Client: The target is the type IV pilus assembly protein PilZ from Terriglobales, possibly one domain of it, and the binder is a nanobody of 122 residues.
Target sequence: MNMDDRRKFERIALPDSTKVFAHDKQGERLGRVRVIGRGGLLIETRQAFDPGSHHELVLVDDTEGIKRPVPAVARYITPQGIGFEFETLEPDAAVEIGVIIGKYYSATAGH
Starting nanobody, the first parent sequence: QVQLVESGGGSVQAGGSLRLSCAASGSTSNIFQMGWYRQAPGKQRELVAAINIYGGTNYADFVKGRFTISRDNAKNTVYLQMNSLKPEDTAVYYCKASLVTGDLDPRTPDYWGQGTQVTVSS

Predicted structure:
Amino acid sequence: MNMDDRRKFERIALPDSTKVFAHDKQGERLGRVRVIGRGGLLIETRQAFDPGSHHELVLVDDTEGIKRPVPAVARYITPQGIGFEFETLEPDAAVEIGVIIGKYYSATAGH
Amino acid sequence: QVQLVESGGGSVQAGGSLRLSCAASGSTSNIFQMGWYRQAPGKQRELVAAINIYGGTNYADFVKGRFTISRDNAKNTVYLQMNSLKPEDTAVYYCKASLVTGDLDPRTPDYWGQGTQVTVSS
Repeated sequence: MNMDDRRKFERIALPDSTKVFAHDKQGERLGRVRVIGRGGLLIETRQAFDPGSHHELVLVDDTEGIKRPVPAVARYITPQGIGFEFETLEPDAAVEIGVIIGKYYSATAGH
Repeated sequence: QVQLVESGGGSVQAGGSLRLSCAASGSTSNIFQMGWYRQAPGKQRELVAAINIYGGTNYADFVKGRFTISRDNAKNTVYLQMNSLKPEDTAVYYCKASLVTGDLDPRTPDYWGQGTQVTVSS
């Protein structure tokens, strides 16, 4: 196992009050982001997704003013929703994902 | 350890209809999505339609309006109603069952059927 693969699976669970969402490229809301990490996220949704399919998700965090296209591949199905793995991210997307992770990781630990 | 048995394939003239069935048996309580895929000679296997336990569906662009996927949860069976068939629909059609994994775990375990041939003649 190389270190990059292990890093892709490091994720945090977002609090239930979190207003972080994924939209499709047409602007339709797919669902709330329940789990996020540097390598992917899990979207709470009842839509069917084909594992292995490629999507241009739009990550939205209203409190940070984030609205960012993130290319991702649907990877797994859970009762809560669909897990996605990020493809190659533009630098701005990687930074903004890091902002979301840092905000909620520190907020649950540091207050 | 899910077994999938497809049926309903065969030969039909262009414009005709077929109904495929896929019955799941074994440890079926963890199945959260079932779907149909197809593979024509020289092409990669591609999604046709999928349906989850909530009734949410996903259709490939090439089949929307002609094919309908449905599920009988009591029988763990999915159906693909294929209308207005074209010669381009000629392929082996495979049933797939996607099981739930643990939260935050990678990749859904998949089970596949053996496939059923659909041949559409001009």
What is the target, and where does the nanobody sit?

Consultant: Type IV pili are filaments that many bacteria use to attach and move. The modelled site on the target joins a strand, R75 to T78, with loop residues R46 to P51 and P79. It mixes greasy surface (I77, P79), charge (R46, D50, R75) and exposed backbone that can hydrogen-bond. Numbers simply count along each chain, not by an antibody scheme. Structures and binding effects here are all computed estimates, and no experiment has tested them.

Client: The first candidate carries three CDR3 swaps: G102L, R107D and T108I. In the parent sequence G102 has no steady target contact, R107 lies lightly against the target's R75 and Y76, and T108 packs against Y76 while its side chain hydrogen-bonds to the backbone of I77. Is this variant likely to gain or lose affinity?

Consultant: Likely to lose affinity, by a plain margin in the predictions. The model finds no trustworthy placement for the new side chains. One plausible factor is that isoleucine's side chain cannot hydrogen-bond as T108 does, though the three swaps cannot be separated. The parent sequence stays.

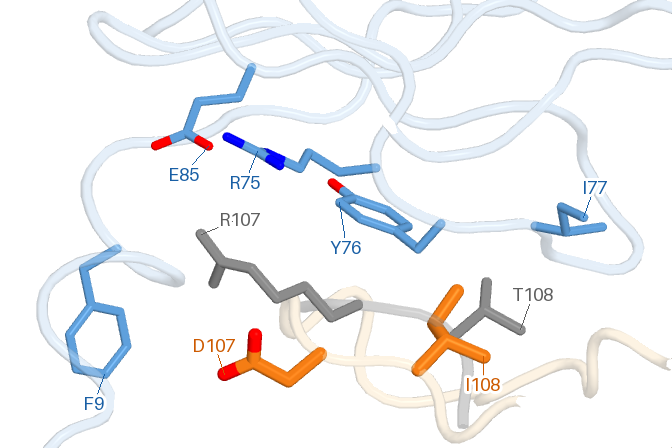
Binder swaps T108I and R107D in close-up, old side chains gray and new ones orange, with target residues F9, R75, Y76, I77 and E85 in blue. Throughout, dashed lines are the polar contacts of just the one model drawn; the discussion ignores those that don't recur across predictions.

Client: Suppose the parent sequence acquires T57S in CDR2 and D105N in CDR3. T57 makes slight contact with the target's A48, and D105 with its Y76. Which way would binding move?

Consultant: Downward, most likely, and plainly so in the modelled ranking. Neither new residue settles into a reliable position. Both swaps are modest and both old contacts slight, so the contacts do not explain the drop. The parent sequence is unchanged.

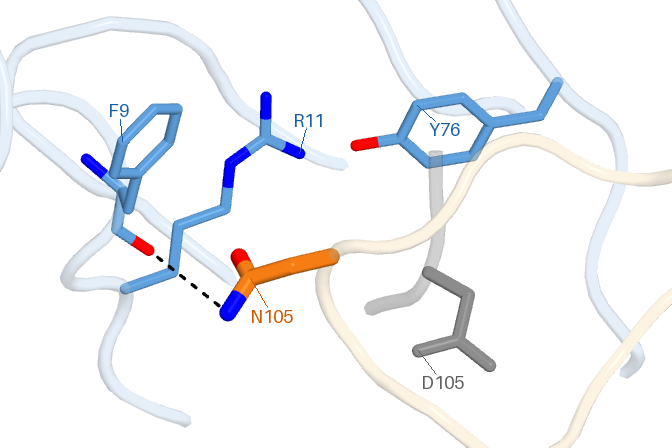
Binder swap D105N in close-up, with target residues F9, R11 and Y76.

Client: The next candidate pairs Y54V in CDR2 with D103A in CDR3. Y54 packs against the target's R46, while D103 only grazes T78. Is it expected to keep, gain or lose binding?

Consultant: It is predicted to lose binding, again plainly. Neither replacement has a dependable pose. Valine offers much less surface than tyrosine to cover R46, which may contribute, but D103A came along too. The parent sequence stands.

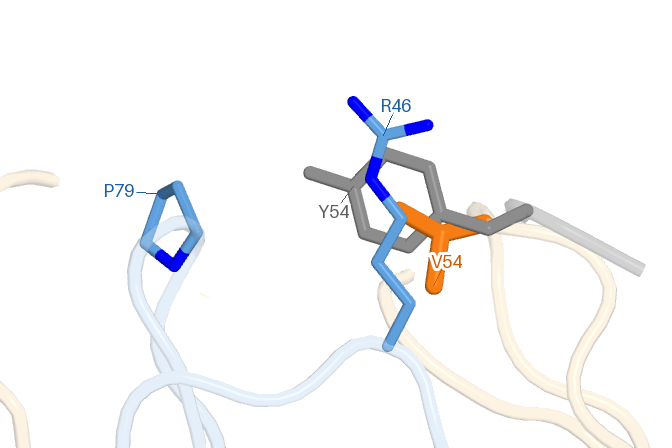
Binder swap Y54V, laid onto the earlier design's pose, with target residues R46 and P79.

Client: Now a single swap, A50F in CDR2. A50 is small and just reaches the target's A48. Does binding rise?

Consultant: No, the predictions have it falling plainly. F50 has no well-defined position in the model. With nothing else changed, the swap itself is responsible, and a large aromatic ring is probably too bulky for this spot. The parent sequence remains as it was.

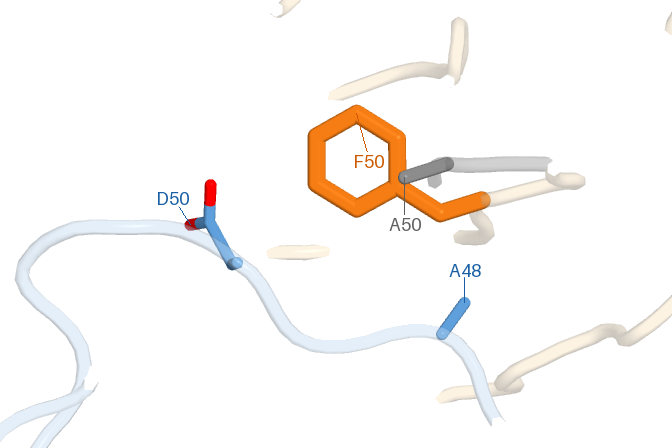
Binder swap A50F in close-up, with target residues A48 and D50.

Client: Assess Y54L in CDR2 together with L104R in CDR3. Y54 packs against the target's R46, and L104 lightly meets Y76. Is affinity likely to go up or down?

Consultant: Down, by a plain predicted margin. The model cannot place either new side chain with confidence. Leucine lacks tyrosine's aromatic ring and polar group, a possible reason, though L104R may matter as much. The parent sequence holds.

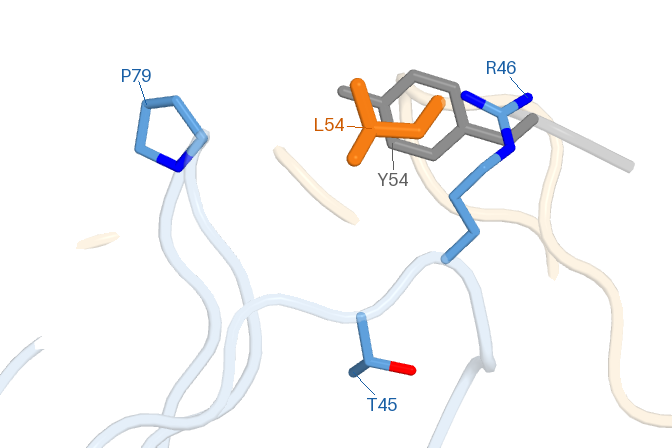
Binder swap Y54L in close-up, with target residues T45, R46 and P79.

Client: If the parent sequence takes F32L in CDR1, where F32 packs against the target's P79, which direction would binding go?

Consultant: Upward, most likely, and plainly in the computed ranking. L32 now packs against I77 and T78. Leucine keeps the greasy character in a smaller, more flexible side chain, which probably suits this patch. F32L is carried forward into a new parent sequence.

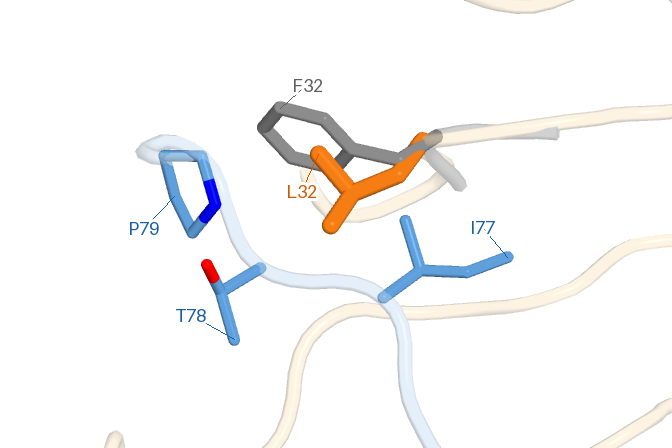
Binder swap F32L in close-up, with target residues I77, T78 and P79.

Client: On that parent sequence, N52T in CDR2 is the only change. N52's side chain hydrogen-bonds to the backbone of the target's R46 and Q47, and it packs against A48. Would binding be kept, gained or lost?

Consultant: Lost, plainly, according to the predictions. T52 keeps the packing on A48 and the bond to R46's backbone, but not the one to Q47. The binder's Q33 picks up contact with A48, evidently without making up the difference. Threonine lacks asparagine's amide, which likely costs it here. The parent sequence keeps N52.

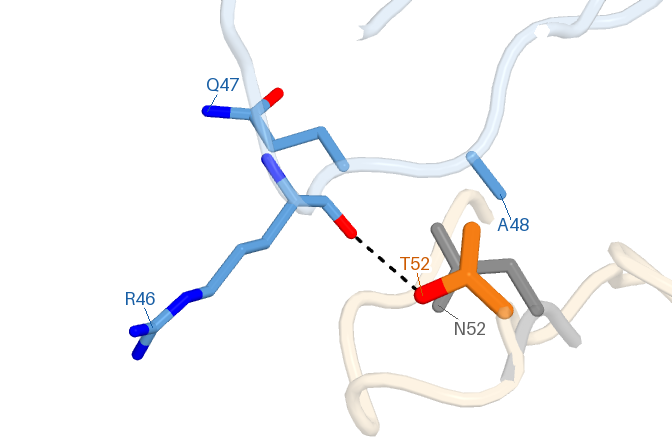
Binder swap N52T in close-up, with target residues R46, Q47 and A48.

Client: Next come G56A in CDR2 and V100N in CDR3. G56 makes faint contact with the target's R46 and A48, and V100 packs against P79. Does binding rise with both in place?

Consultant: Yes, it is predicted to rise plainly. A56 packs against Q47, and N100 still covers P79. The binder's unchanged L104 also gains packing on the target's V35 and Y76. Alanine's extra methyl may help, but the pair was never split, so neither swap earns the credit alone. Both enter the parent sequence.

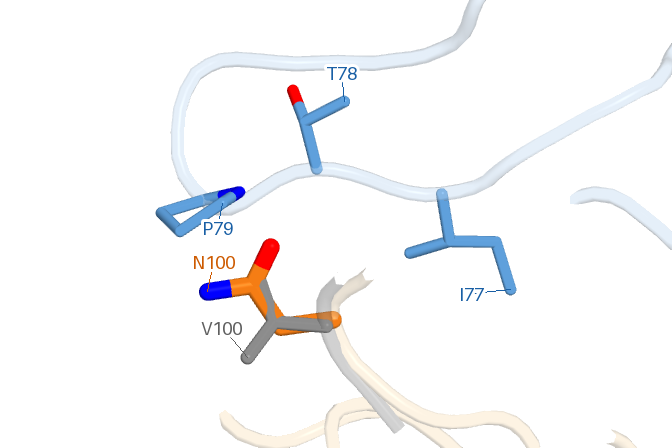
Binder swap V100N in close-up, with target residues I77, T78 and P79.

Client: From there, consider L32S in CDR1, N58F in CDR2 and L104Q in CDR3. L32 packs on the target's I77, T78 and P79. N58 packs on A48, and its side chain bonds to A48's backbone. L104 packs on R11, V35, L42 and Y76, with its own backbone bonded to R11 and Y76. Gain or loss of affinity?

Consultant: A loss, and a large one in the predictions. None of the three replacements finds a credible pose. Serine and glutamine put polar groups where greasy ones had packed, a likely part of the trouble, but the shares cannot be divided. The parent sequence is kept.

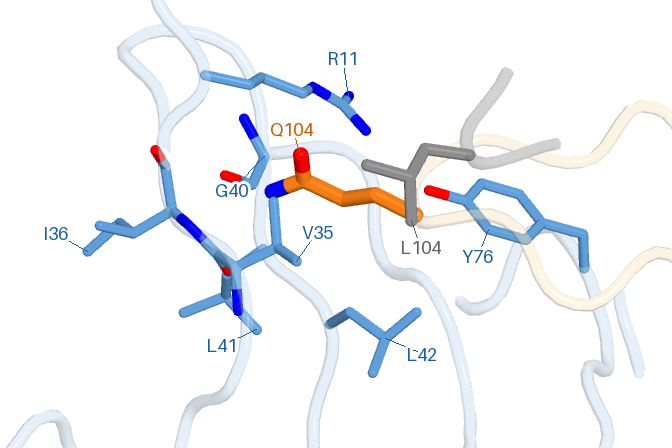
Binder swap L104Q, laid onto the earlier design's pose, with target residues R11, V35, I36, G40, L41, L42 and Y76.

Client: Take N52T again, alone, on the newer parent sequence. N52 packs on the target's A48 and its side chain bonds to R46's backbone. Which way does binding move in this setting?

Consultant: Downward, most likely, and this time by a large predicted margin. T52 no longer has a reliable pose at all. The missing amide remains the simplest explanation, and the penalty now appears on two backgrounds. N52 stays in the parent sequence.

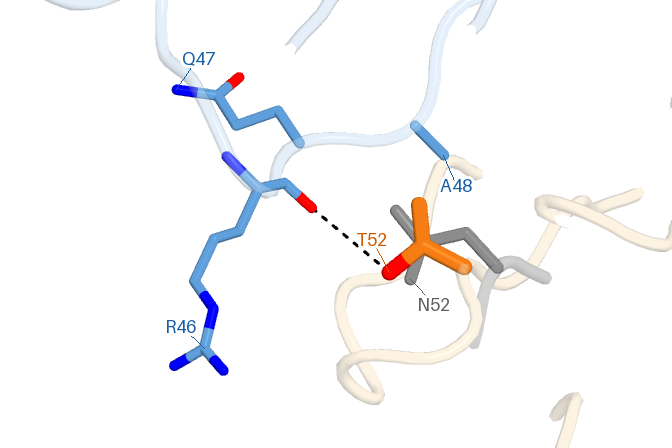
Binder swap N52T on the newer parent sequence, with target residues R46, Q47 and A48.

Client: Another triple: N52D in CDR2, with L104I and D105L in CDR3. N52 has the contacts just described, L104 packs on the target's R11, V35, L42 and Y76 and bonds through its backbone to R11 and Y76, and D105 sits lightly by R7 and Y76. Should binding hold, improve or weaken?

Consultant: It is expected to weaken greatly. The model gives no firm position for any of the three. D105L removes a negative charge near the positive R7, which may hurt, but the swaps were made together. The parent sequence is unaltered.

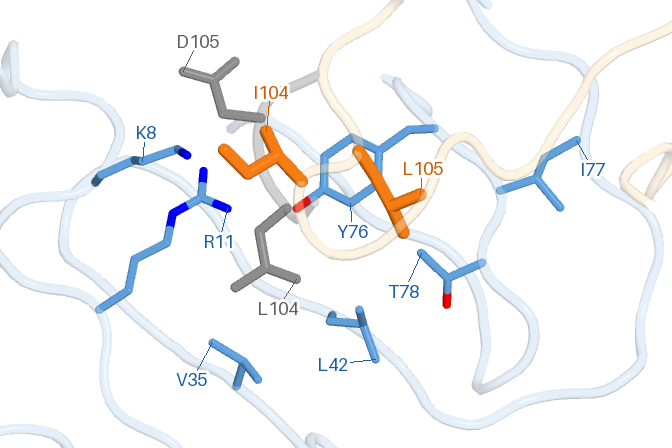
Binder swaps L104I and D105L, laid onto the earlier design's pose, with target residues K8, R11, V35, L42, Y76, I77 and T78.

Client: Now L32N in CDR1, with K96R and T101F in CDR3. L32 packs on the target's I77, T78 and P79, K96 forms a salt bridge with D50, and T101 lightly touches I77. Does binding rise?

Consultant: No, it falls heavily in the predictions, and the new side chains have no trustworthy placement. K96R preserves the positive charge, so lost charge is not the answer. Polar asparagine on a greasy patch is a likelier contributor, though unproven in this mix. The parent sequence carries on.

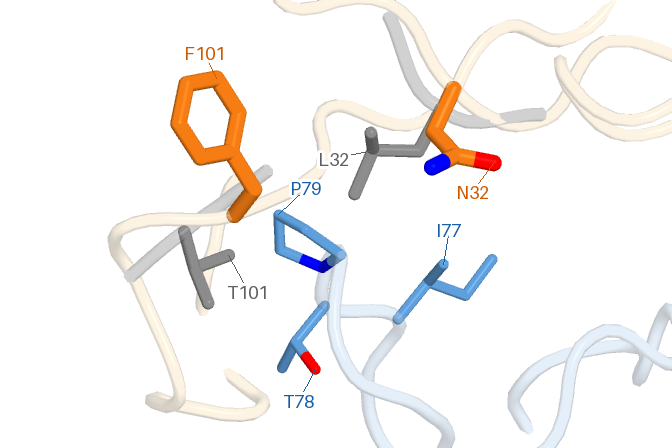
Binder swaps T101F and L32N, laid onto the earlier design's pose, with target residues I77, T78 and P79.

Client: Y54W in CDR2 comes alone. Y54 packs on the target's R46, and its side chain bonds to the backbone of P79. Is affinity likely to be gained or lost?

Consultant: Likely neither; predicted affinity roughly holds. W54 packs on both R46 and P79 but gives up the hydrogen bond. Elsewhere in the binder, L32 loses its packing on P79 and N52 its packing on A48. The larger aromatic surface probably offsets those losses. With no clear gain, the parent sequence keeps Y54.

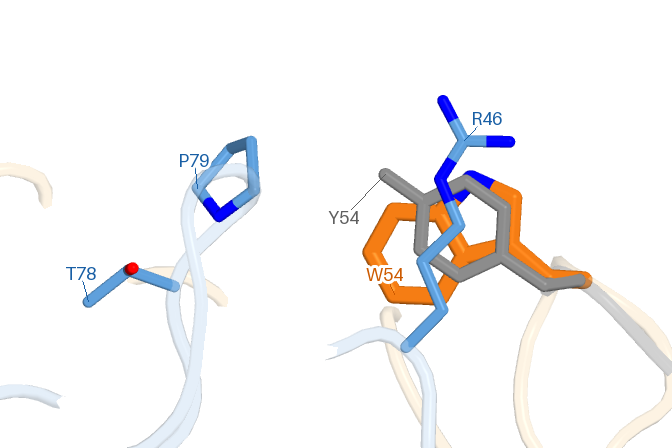
Binder swap Y54W in close-up, with target residues R46, T78 and P79.

Client: Suppose the parent sequence acquires N52L in CDR2, plus L104E and D105N in CDR3. N52 bonds to R46's backbone and packs on A48, L104 has its packing and backbone bonds around the target's R11 and Y76, and D105 lies near R7 and Y76. Which direction?

Consultant: Sharply downward, by the model's estimate. No replacement has a dependable pose. Leucine's side chain cannot hydrogen-bond as N52's does, a reasonable partial cause, but the three effects are tangled. The parent sequence stays put.

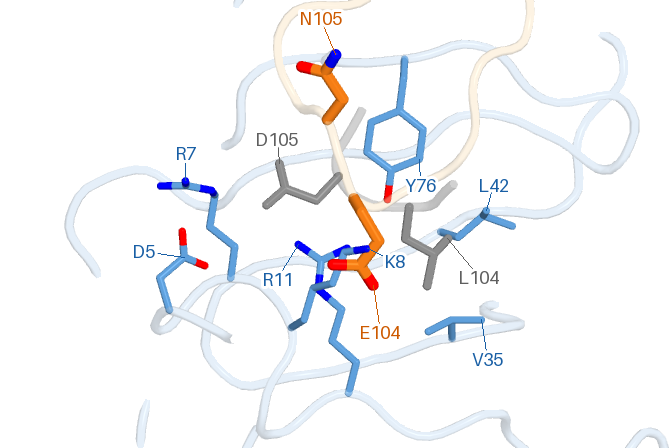
Binder swaps L104E and D105N, laid onto the earlier design's pose, with target residues D5, R7, K8, R11, V35, L42 and Y76.

Client: Y54W returns, joined by G102N and L104G in CDR3. Y54 packs on the target's R46 and bonds to P79's backbone, G102 has no steady contact, and L104 packs on R11, V35, L42 and Y76 besides its backbone bonds to R11 and Y76. Is binding kept, gained or lost?

Consultant: Gained, plainly, in the predictions. W54 packs on R46 and P79, while N102 and G104 make no steady target contact. L32 and N52 lose the same packing as with Y54W alone. That swap alone was about neutral, so the gain depends on its companions, singly or together. The contacts do not show why. All three join the parent sequence.

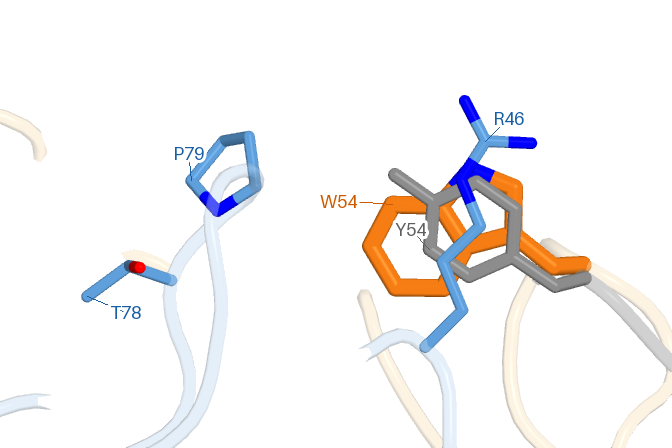
Binder swap Y54W in the three-swap candidate, with target residues R46, T78 and P79.

Client: On this parent sequence, try W54N in CDR2 and K96I in CDR3. W54 packs on the target's R46 and P79, and K96 lies lightly near D50 and P51. Does binding rise?

Consultant: No, a large fall is predicted, with neither new residue confidently placed. Asparagine is far smaller than tryptophan and has no aromatic ring, which probably matters, though K96I may share the blame. The parent sequence is retained.

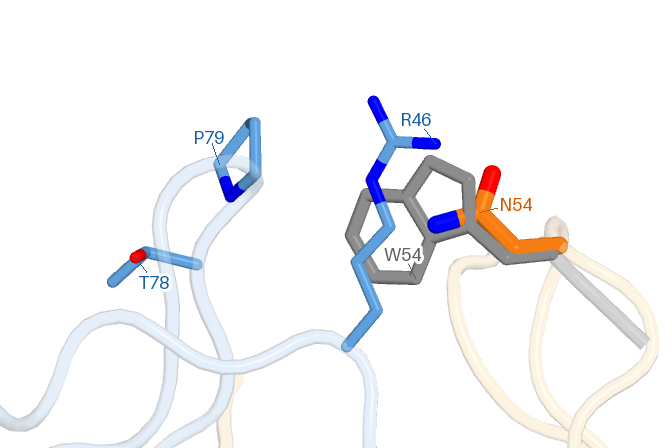
Binder swap W54N, laid onto the earlier design's pose, with target residues R46, T78 and P79.

Client: Which design ends up best?

Consultant: The current parent sequence, with F32L, Y54W, G56A, V100N, G102N and L104G. It is predicted to bind far better than the starting nanobody, from an interface modelled with moderate confidence.
Final sequence: QVQLVESGGGSVQAGGSLRLSCAASGSTSNILQMGWYRQAPGKQRELVAAINIWGATNYADFVKGRFTISRDNAKNTVYLQMNSLKPEDTAVYYCKASLNTNDGDPRTPDYWGQGTQVTVSS

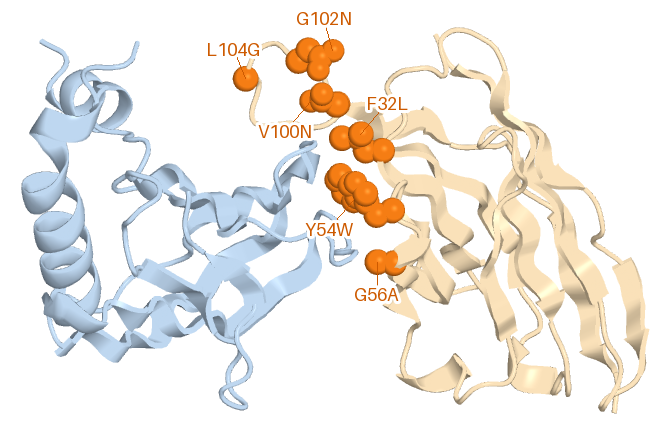
The whole final complex, with the target pale blue, the binder pale orange and the side chains that differ from the start shown as orange spheres.

Client: So what does this target want from a binder?

Consultant: The predictions favor a compact greasy side chain at binder position 32, against the target's I77 and T78. Leucine beats phenylalanine there on its own, while serine and asparagine appear only in losing groups. Position 52 wants asparagine, whose side chain bonds to R46's backbone. Threonine fails alone twice, and aspartate and leucine fail in company.

Position 54 favors a large aromatic over R46 and P79. Tyrosine and tryptophan are about equal when swapped alone, and valine, leucine and asparagine all lose, though always with partners. Position 50 should stay small, since phenylalanine loses there by itself.

Polar side chains also serve at N58, bonded to A48's backbone, and at T108, bonded to I77's. Their replacements lost only within groups, so that advice is softer. Q33 bonds to F49's backbone, Y37 bonds to D50, and L47 packs on D50. None of these was varied, so keeping them is simply prudent.

In CDR3, K96 and D105 are best left alone, though no swap there was tested singly. Position 104 is less settled: arginine, glutamine, isoleucine and glutamate sit in losing groups, glycine in a winning one. Asparagine at 100 and alanine at 56 are favored as a pair. Above all, the predictions advise against bulk at 50, losing the amide at 52, and trading the greasy contact at 32 for a polar one.